The target is a response regulator receiver protein from Frankiaceae, possibly a single domain of it, and the binder is a nanobody. The site combines a helical face with neighboring loops.

Target sequence: MRAIGTRPYIPGRALIVDDNDMIRTLVSRLLSHDGHEVDAAASVEDALALPVADYHALIIDVRLGAERGTDLIERLRSQDPSMPARCLLLTGGIDDDLPPDVAVLYKPFTADDLSAAVRALGDVQPSGASPR

Starting nanobody: QVQLQESGGGLVQAGGSLRLSCAGSGRISDLDYVAWFRQAPGKEREFVSSIDRSSDYKVYRDSVKGRFTIARDNAANAVYLQMNSLKPEDTAVYYCAAVDMFNDDDYWGQGTQVTVSS

This is the structural model for those sequences.
Amino acid sequence: MRAIGTRPYIPGRALIVDDNDMIRTLVSRLLSHDGHEVDAAASVEDALALPVADYHALIIDVRLGAERGTDLIERLRSQDPSMPARCLLLTGGIDDDLPPDVAVLYKPFTADDLSAAVRALGDVQPSGASPR
Amino acid sequence: QVQLQESGGGLVQAGGSLRLSCAGSGRISDLDYVAWFRQAPGKEREFVSSIDRSSDYKVYRDSVKGRFTIARDNAANAVYLQMNSLKPEDTAVYYCAAVDMFNDDDYWGQGTQVTVSS
């Protein structure tokens, strides 16, 4: 199947990475309600075992137990420099040193906030653009 | 801290109705989402419905949409699940759950049994 560029928005495959079972389930349900096909992972290792290049959106909590979601993003960047443009970090606002080229959604967020942030990833041009 | 307690379960005939209540020992209105989950014997726990704090945005599992209604009553410090047109496949233990996204905390009740006889 081929992605249709702009309008209407066509949901695709999404990955939620969060070590909290309740949040992972809720975010999965919110994204599925929007029509996405959603997979979930509880850790960096579990996420990297999935076909990460197939997801049009990767929603990643900054805090993943002993690791950080930014560690996952740097692993993805090293494999494919276009991957950070498909990532959305979830943060409580006290996390430092977030990559400036990755979209951020601050907790707490509503269902509408999440939906809008994920849709905005689909509108971002691929690589080669200056992030400013 | 919040402790959650479900009530309102019981035995009901197919086609009947029940209203589940989730009461909190602390202010439920401070939690970002409140949700109902259910677990039938030998099956995985599954999402039923949720309601968010700020917009009253409601999500339902497809199989209950149009039959179940979630509602928040902040004055009563409670969340309700009105279950209509009950079917035998709705038989499960129903759990109330809530999440505080900022602190990455989640809270679960002890569950209440719902049994729908044919």

Structures and binding changes alike come from computation, and none has been measured. Numbering runs sequentially along each chain rather than following an antibody scheme.

On the target, the helical part of the site includes M22, I23, L26, R29, L30, H33 and A111, while the loops supply D19, N20 and K107 through T110. Every change is made in the nanobody, and each variant is built on, and compared with, the best design so far, called the incumbent.

We begin with Y57Q+M101F. In CDR2, Y57 hydrogen-bonds to target H33 and rests on A111; in CDR3, M101 lies against target K107 and F109. Under these changes, predicted affinity moves downward. The model finds no reliable pose, so neither change can be singled out.

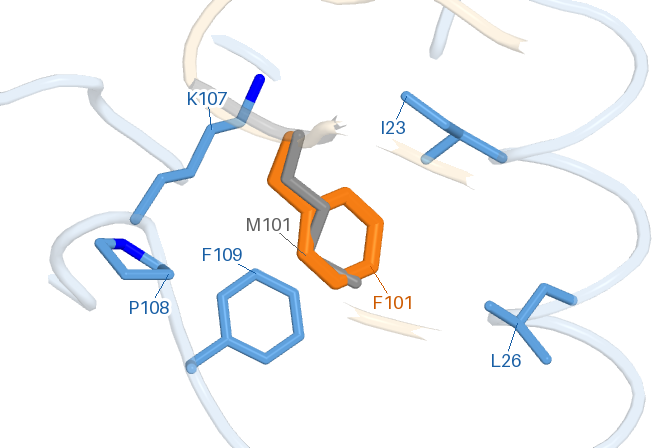
M101F near target K107, P108 and F109, with the old side chain gray, the new one orange and target residues blue. Each close-up shows one of several predicted models, with close polar atoms joined by dashes; the description keeps to bonds found in a majority of the models.

Consider D32L+D52R. D32, in CDR1, grazes target P108, and D52, in CDR2, grazes target T110 and A111. Given this pair, the variant is expected to fall short of the incumbent. Its placement is uncertain; the bulkier side chains may fit poorly beside the target loop.

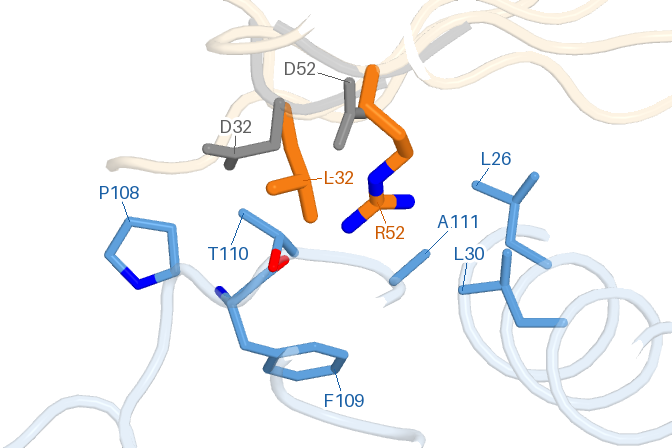
D32L+D52R laid onto the earlier design's pose, near target P108, T110 and A111.

In L31S+D106N, CDR1's L31 has no lasting target contact, while CDR3's D106 leans on target M22. Modeling suggests that the binder gains affinity, and this variant becomes the incumbent. N106 keeps M22 and adds a hydrogen bond to target N20, while S31 stays clear. A neutral amide plausibly suits this acidic neighborhood better than a carboxylate, though the two changes are not separated.

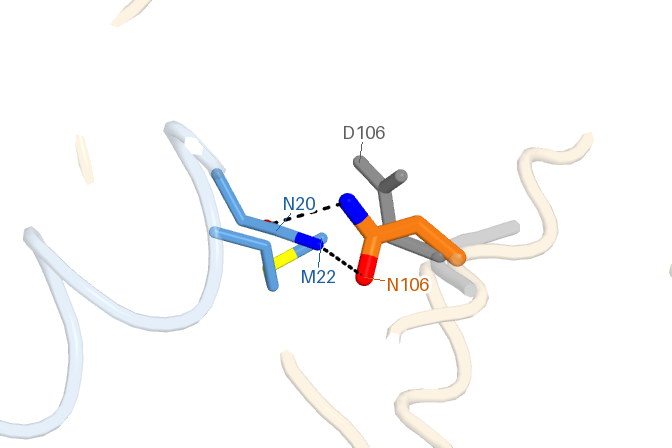
D106N beside target N20 and M22.

Next comes V59L+D104T. V59, in CDR2, brushes target R29 and L30. D104, in CDR3, hydrogen-bonds to target N20 but sits near the like charges of target D18, D19 and D61. In the model, the pair appears to impair binding. No dependable pose emerges; the N20 bond may be worth more than relief from repulsion, or leucine may be at fault.

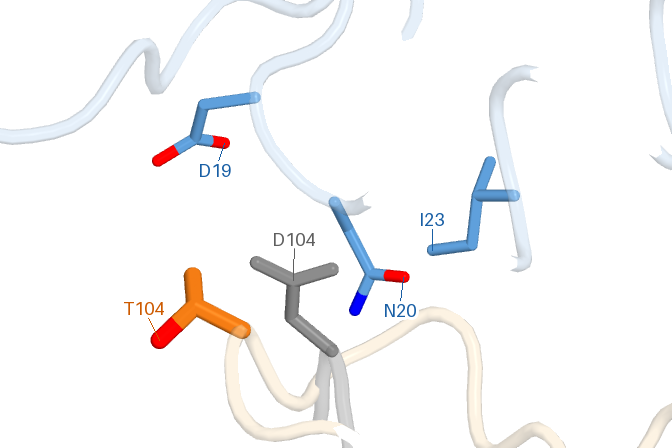
D104T near target D19, N20 and I23.

D32F replaces an aspartate that, in the incumbent, lies against target P108. If the binder takes on this change, its predicted engagement is impaired. F32 also meets P108, but the binder's D104 trades its bond to target N20 for a salt bridge with target K107. The ring may be nudging CDR3 out of position.

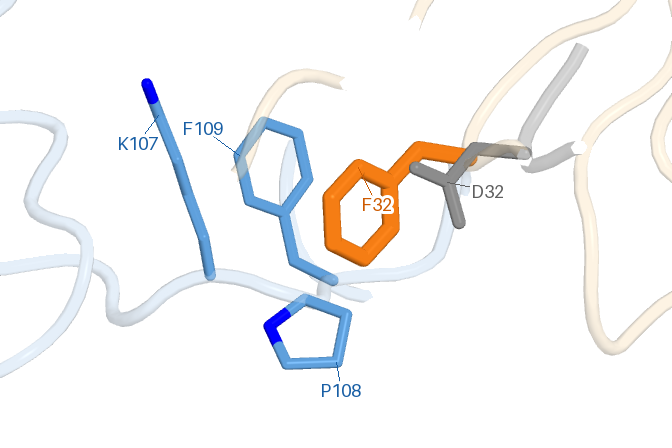
D32F beside target K107, P108 and F109.

Y57Q, by itself, replaces the tyrosine that covers target L30, H33 and A111 and hydrogen-bonds to H33. Under this change, computed affinity falls. Q57 only skims target A111 and D112, and the binder's V99 and F102 lose target L26 and G92, respectively. Glutamine can form hydrogen bonds, but probably lacks the reach and broad face needed here.

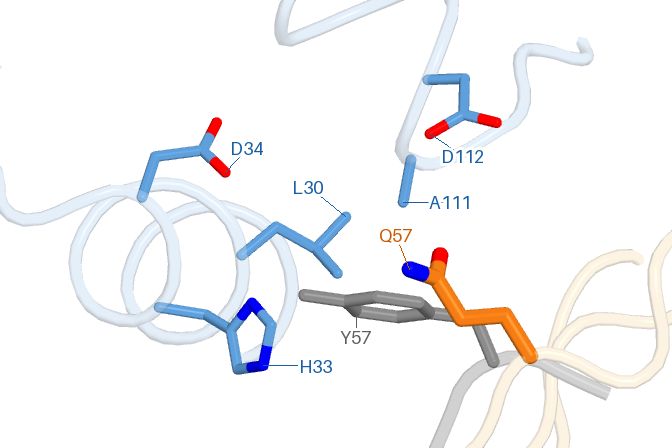
Y57Q near target L30, H33, A111 and D112.

D52E lengthens an acidic side chain that only just reaches target T110 and A111. Given this change, the variant is expected to surpass the incumbent, and it takes over. E52 settles against T110 and hydrogen-bonds to the A111 backbone, although the binder's V99 loses target L26. The extra methylene likely brings the carboxylate within reach of the backbone NH.

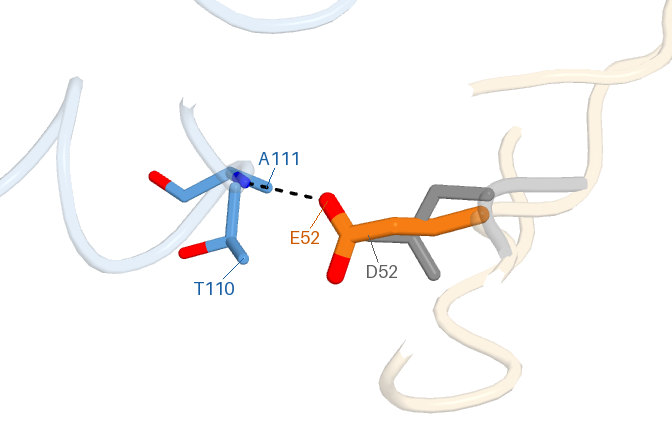
D52E beside target T110 and A111.

V99F enlarges a CDR3 residue resting on target M22. Modeling suggests that the binder loses affinity, even though F99 touches both M22 and target I23. The contacts alone do not explain this; a rigid ring may be awkward in this space.

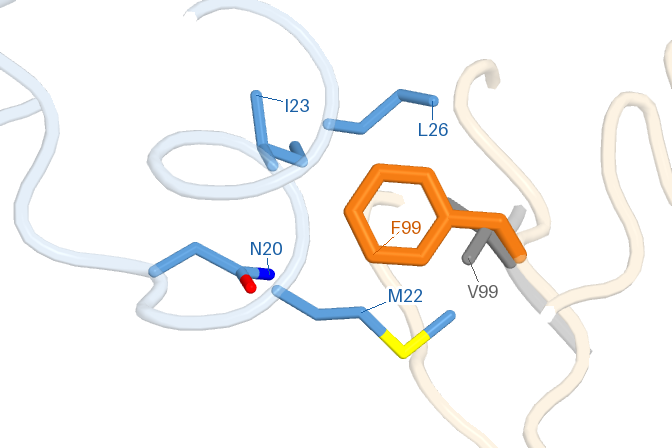
V99F near target M22, I23 and L26.

V34M+V99L pairs a different change to that valine on target M22 with one at CDR1's V34, which makes no stable target contact. The combination appears to improve modeled binding and becomes the incumbent. L99 reaches target M22 and I23, as phenylalanine does, so any advantage probably lies in its smaller, more adaptable shape. M34 stays off the target but could contribute from within the fold.

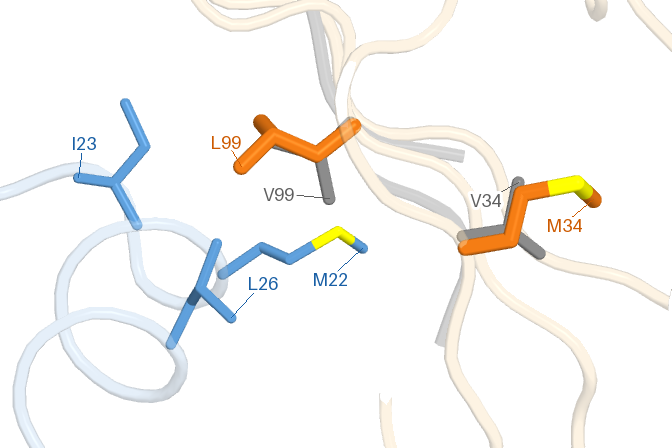
V34M+V99L, with target M22, I23 and L26.

Now take D104T+N106H. Both original residues hydrogen-bond to target N20, and N106 also bonds to target D21 and lies on M22. If the binder takes on both changes, its engagement is predicted to be severely impaired. The pose becomes unreliable, plausibly because both polar anchors of CDR3 are disturbed at once.

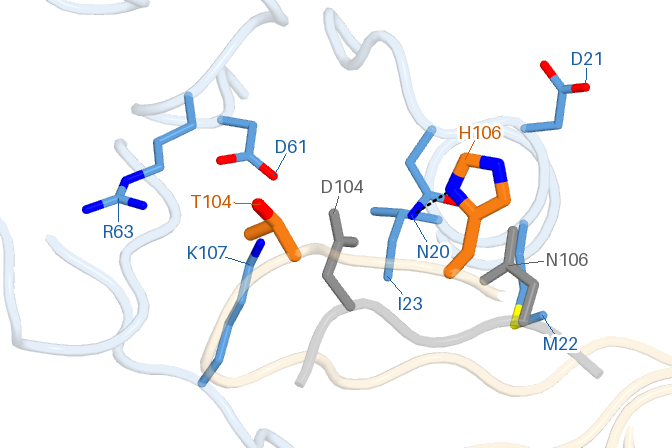
D104T+N106H near target N20, D21 and M22.

In D32S+M101L, D32 lightly touches target P108, and M101 sits on target P108 and F109. Under these changes, predicted affinity drops. S32 leaves the target, while L101 keeps both partners and adds target I23. The binder's S31 gains target P108, and its Y33 gains target L30 and a bond to the F109 backbone. These additions do not account for the loss: more contacts need not mean a better fit.

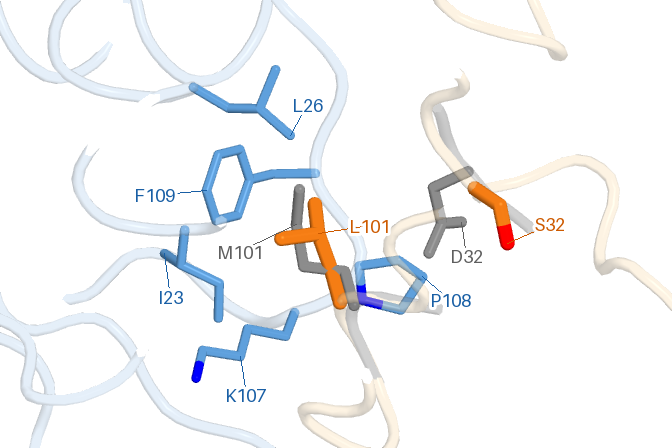
D32S+M101L near target I23, P108 and F109.

M101F+N106M replaces the methionine on target P108 and F109 and the asparagine bonded to target N20 and D21. Given these changes, the variant is expected to fall far short of the incumbent. No trustworthy pose is found. Methionine cannot reproduce the amide's hydrogen bonds, and the ring at 101 may add crowding.

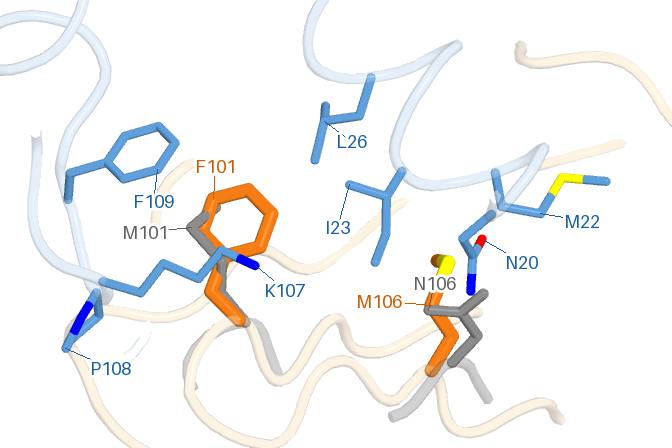
M101F+N106M near target N20, M22, P108 and F109.

A98T alters a CDR3 alanine in marginal contact with target M22. Modeling suggests a large loss of affinity. T98 remains just as marginal, and the binder's S31, L99 and F102 actually gain target P108, L26 and G92, respectively. The contacts offer no explanation, though a branched side chain might strain the base of the loop.

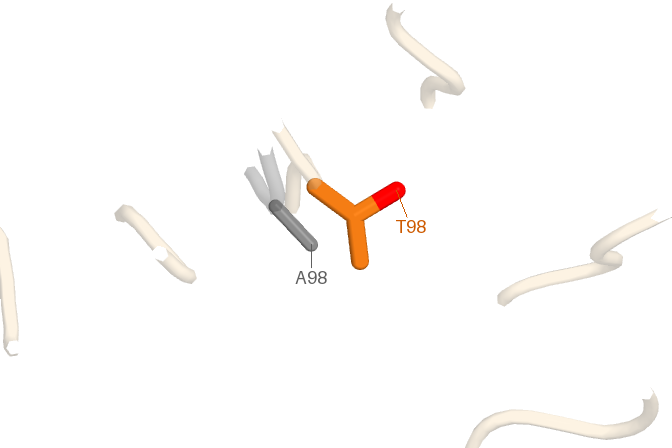
A98T, with no target residue close enough to be drawn.

In Y33R+E52S, CDR1's Y33 rests on target L26 and E52 on target T110, and both hydrogen-bond to the target's A111 backbone. The pair appears to impair predicted binding greatly. The model cannot place the binder with confidence, perhaps because both backbone bonds are at risk and a charge now faces a hydrophobic patch.

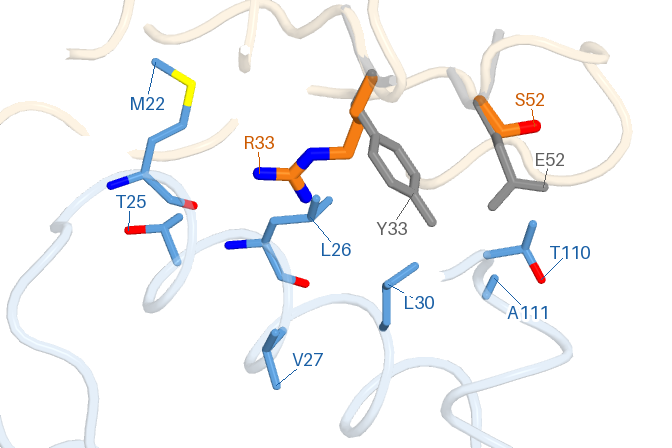
Y33R+E52S laid onto the earlier design's pose, near target L26, L30, T110 and A111.

Y33F+Y107N removes the hydroxyl from that same tyrosine and replaces CDR3's Y107, which grazes target M22. If the binder takes on these changes, its engagement will likely be much weaker. F33 contacts target L26 and L30 but has no bond to A111, and N107 still only grazes M22. The missing hydroxyl is a plausible cause, though Y107 may also support the loop.

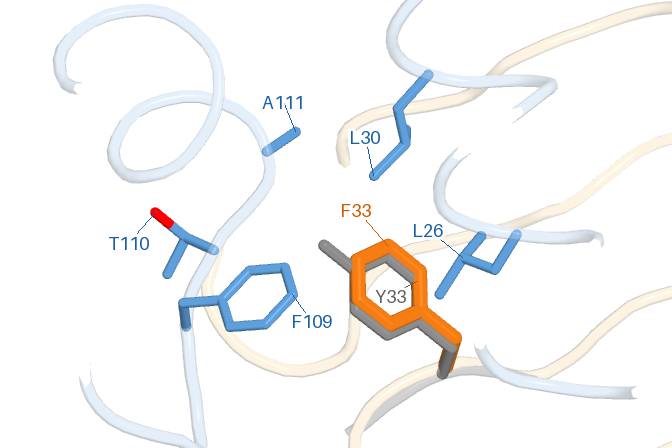
Y33F near target L26, L30 and A111.

Y33K+S50V changes the tyrosine spanning target L26 and A111 along with CDR2's S50, which just touches L26. Under this pair, computed affinity moves sharply downward, and no convincing pose remains. Lysine offers neither a ring nor a hydroxyl, which fits the other results at 33, although each involves a second change.

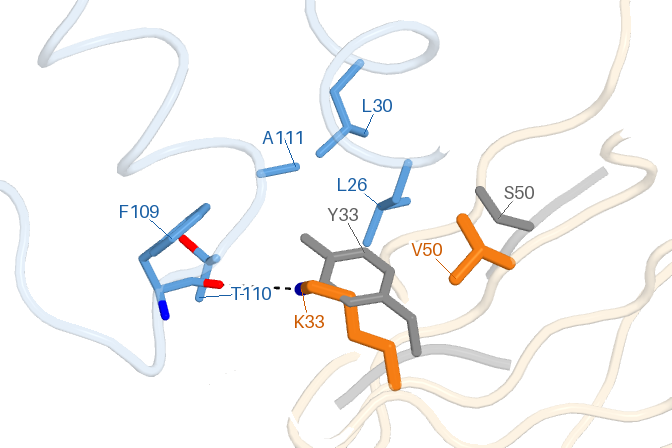
Y33K+S50V near target L26, L30 and A111.

F102R+D105R alters two CDR3 residues: F102 lies on target P108, while D105 has no persistent target contact. Given these changes, the variant is expected to outperform the incumbent, and replaces it. R102 keeps P108, R105 stays off the target, and the binder's Y33 gains a bond to the target's F109 backbone. No new salt bridge appears, but a more positive loop may complement the acidic patch around target D19.

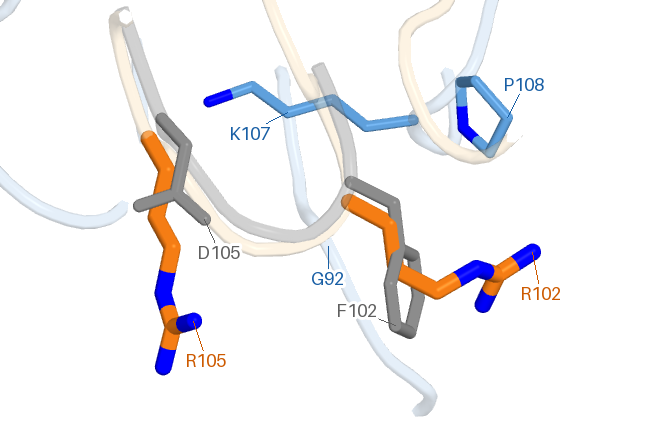
F102R+D105R near target G92, K107 and P108.

In S54D+Y57W, CDR2's S54 brushes target T110, while Y57 covers target L30 and A111 and bonds to H33. Modeling suggests that the binder loses affinity. D54 makes no lasting contact, and W57 lies against H33 and A111 without the hydrogen bond or the L30 contact. As with glutamine, tyrosine's particular geometry seems hard to replace, though D54 may share the blame.

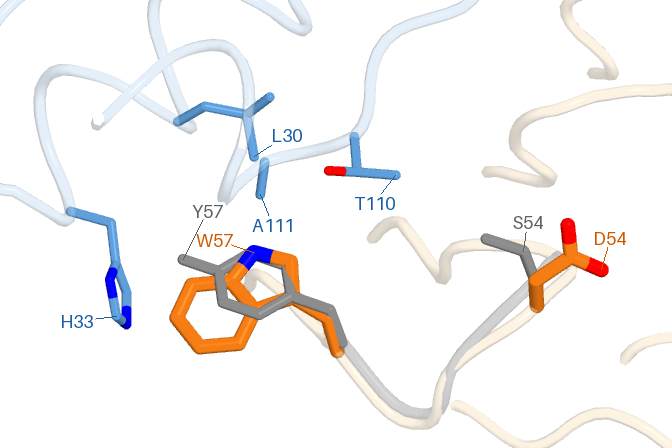
S54D+Y57W near target L30, H33, T110 and A111.

The best design overall carries L31S+V34M+D52E+V99L+F102R+D105R+D106N. Its interface is modeled with confidence, and it is predicted to bind far better than the starting nanobody.

Final sequence: QVQLQESGGGLVQAGGSLRLSCAGSGRISDSDYMAWFRQAPGKEREFVSSIERSSDYKVYRDSVKGRFTIARDNAANAVYLQMNSLKPEDTAVYYCAALDMRNDRNYWGQGTQVTVSS

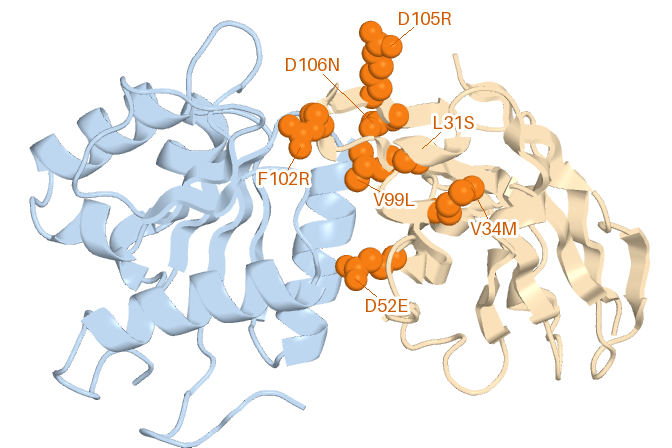
The final complex, with the target pale blue, the binder pale orange and side chains that differ from the start as orange spheres.

For this target, the predictions favor hydrophobic packing held in place by well-aimed hydrogen bonds. They favor tyrosine at binder position 33, covering target L26 and bonding to the F109 and A111 backbone, and at 57, covering target L30 and bonding to H33. Binder position 52 suits glutamate, long enough to reach the target's A111 backbone.

In CDR3, the predictions favor leucine at 99 against target M22 and I23, methionine at 101 against target P108 and F109, and D104 and N106 bonding to target N20. Arginines at binder positions 102 and 105 are favored as a pair. The framework's F37, F47 and W108, never varied here, pack along the target helix at M22, T25 and R29.

The predictions argue against phenylalanine at binder positions 32 and 99, threonine at 98 and, with less certainty, phenylalanine at 101. They also discourage giving up the hydrogen bonds to target N20, H33 and A111, even when the replacement brings other contacts.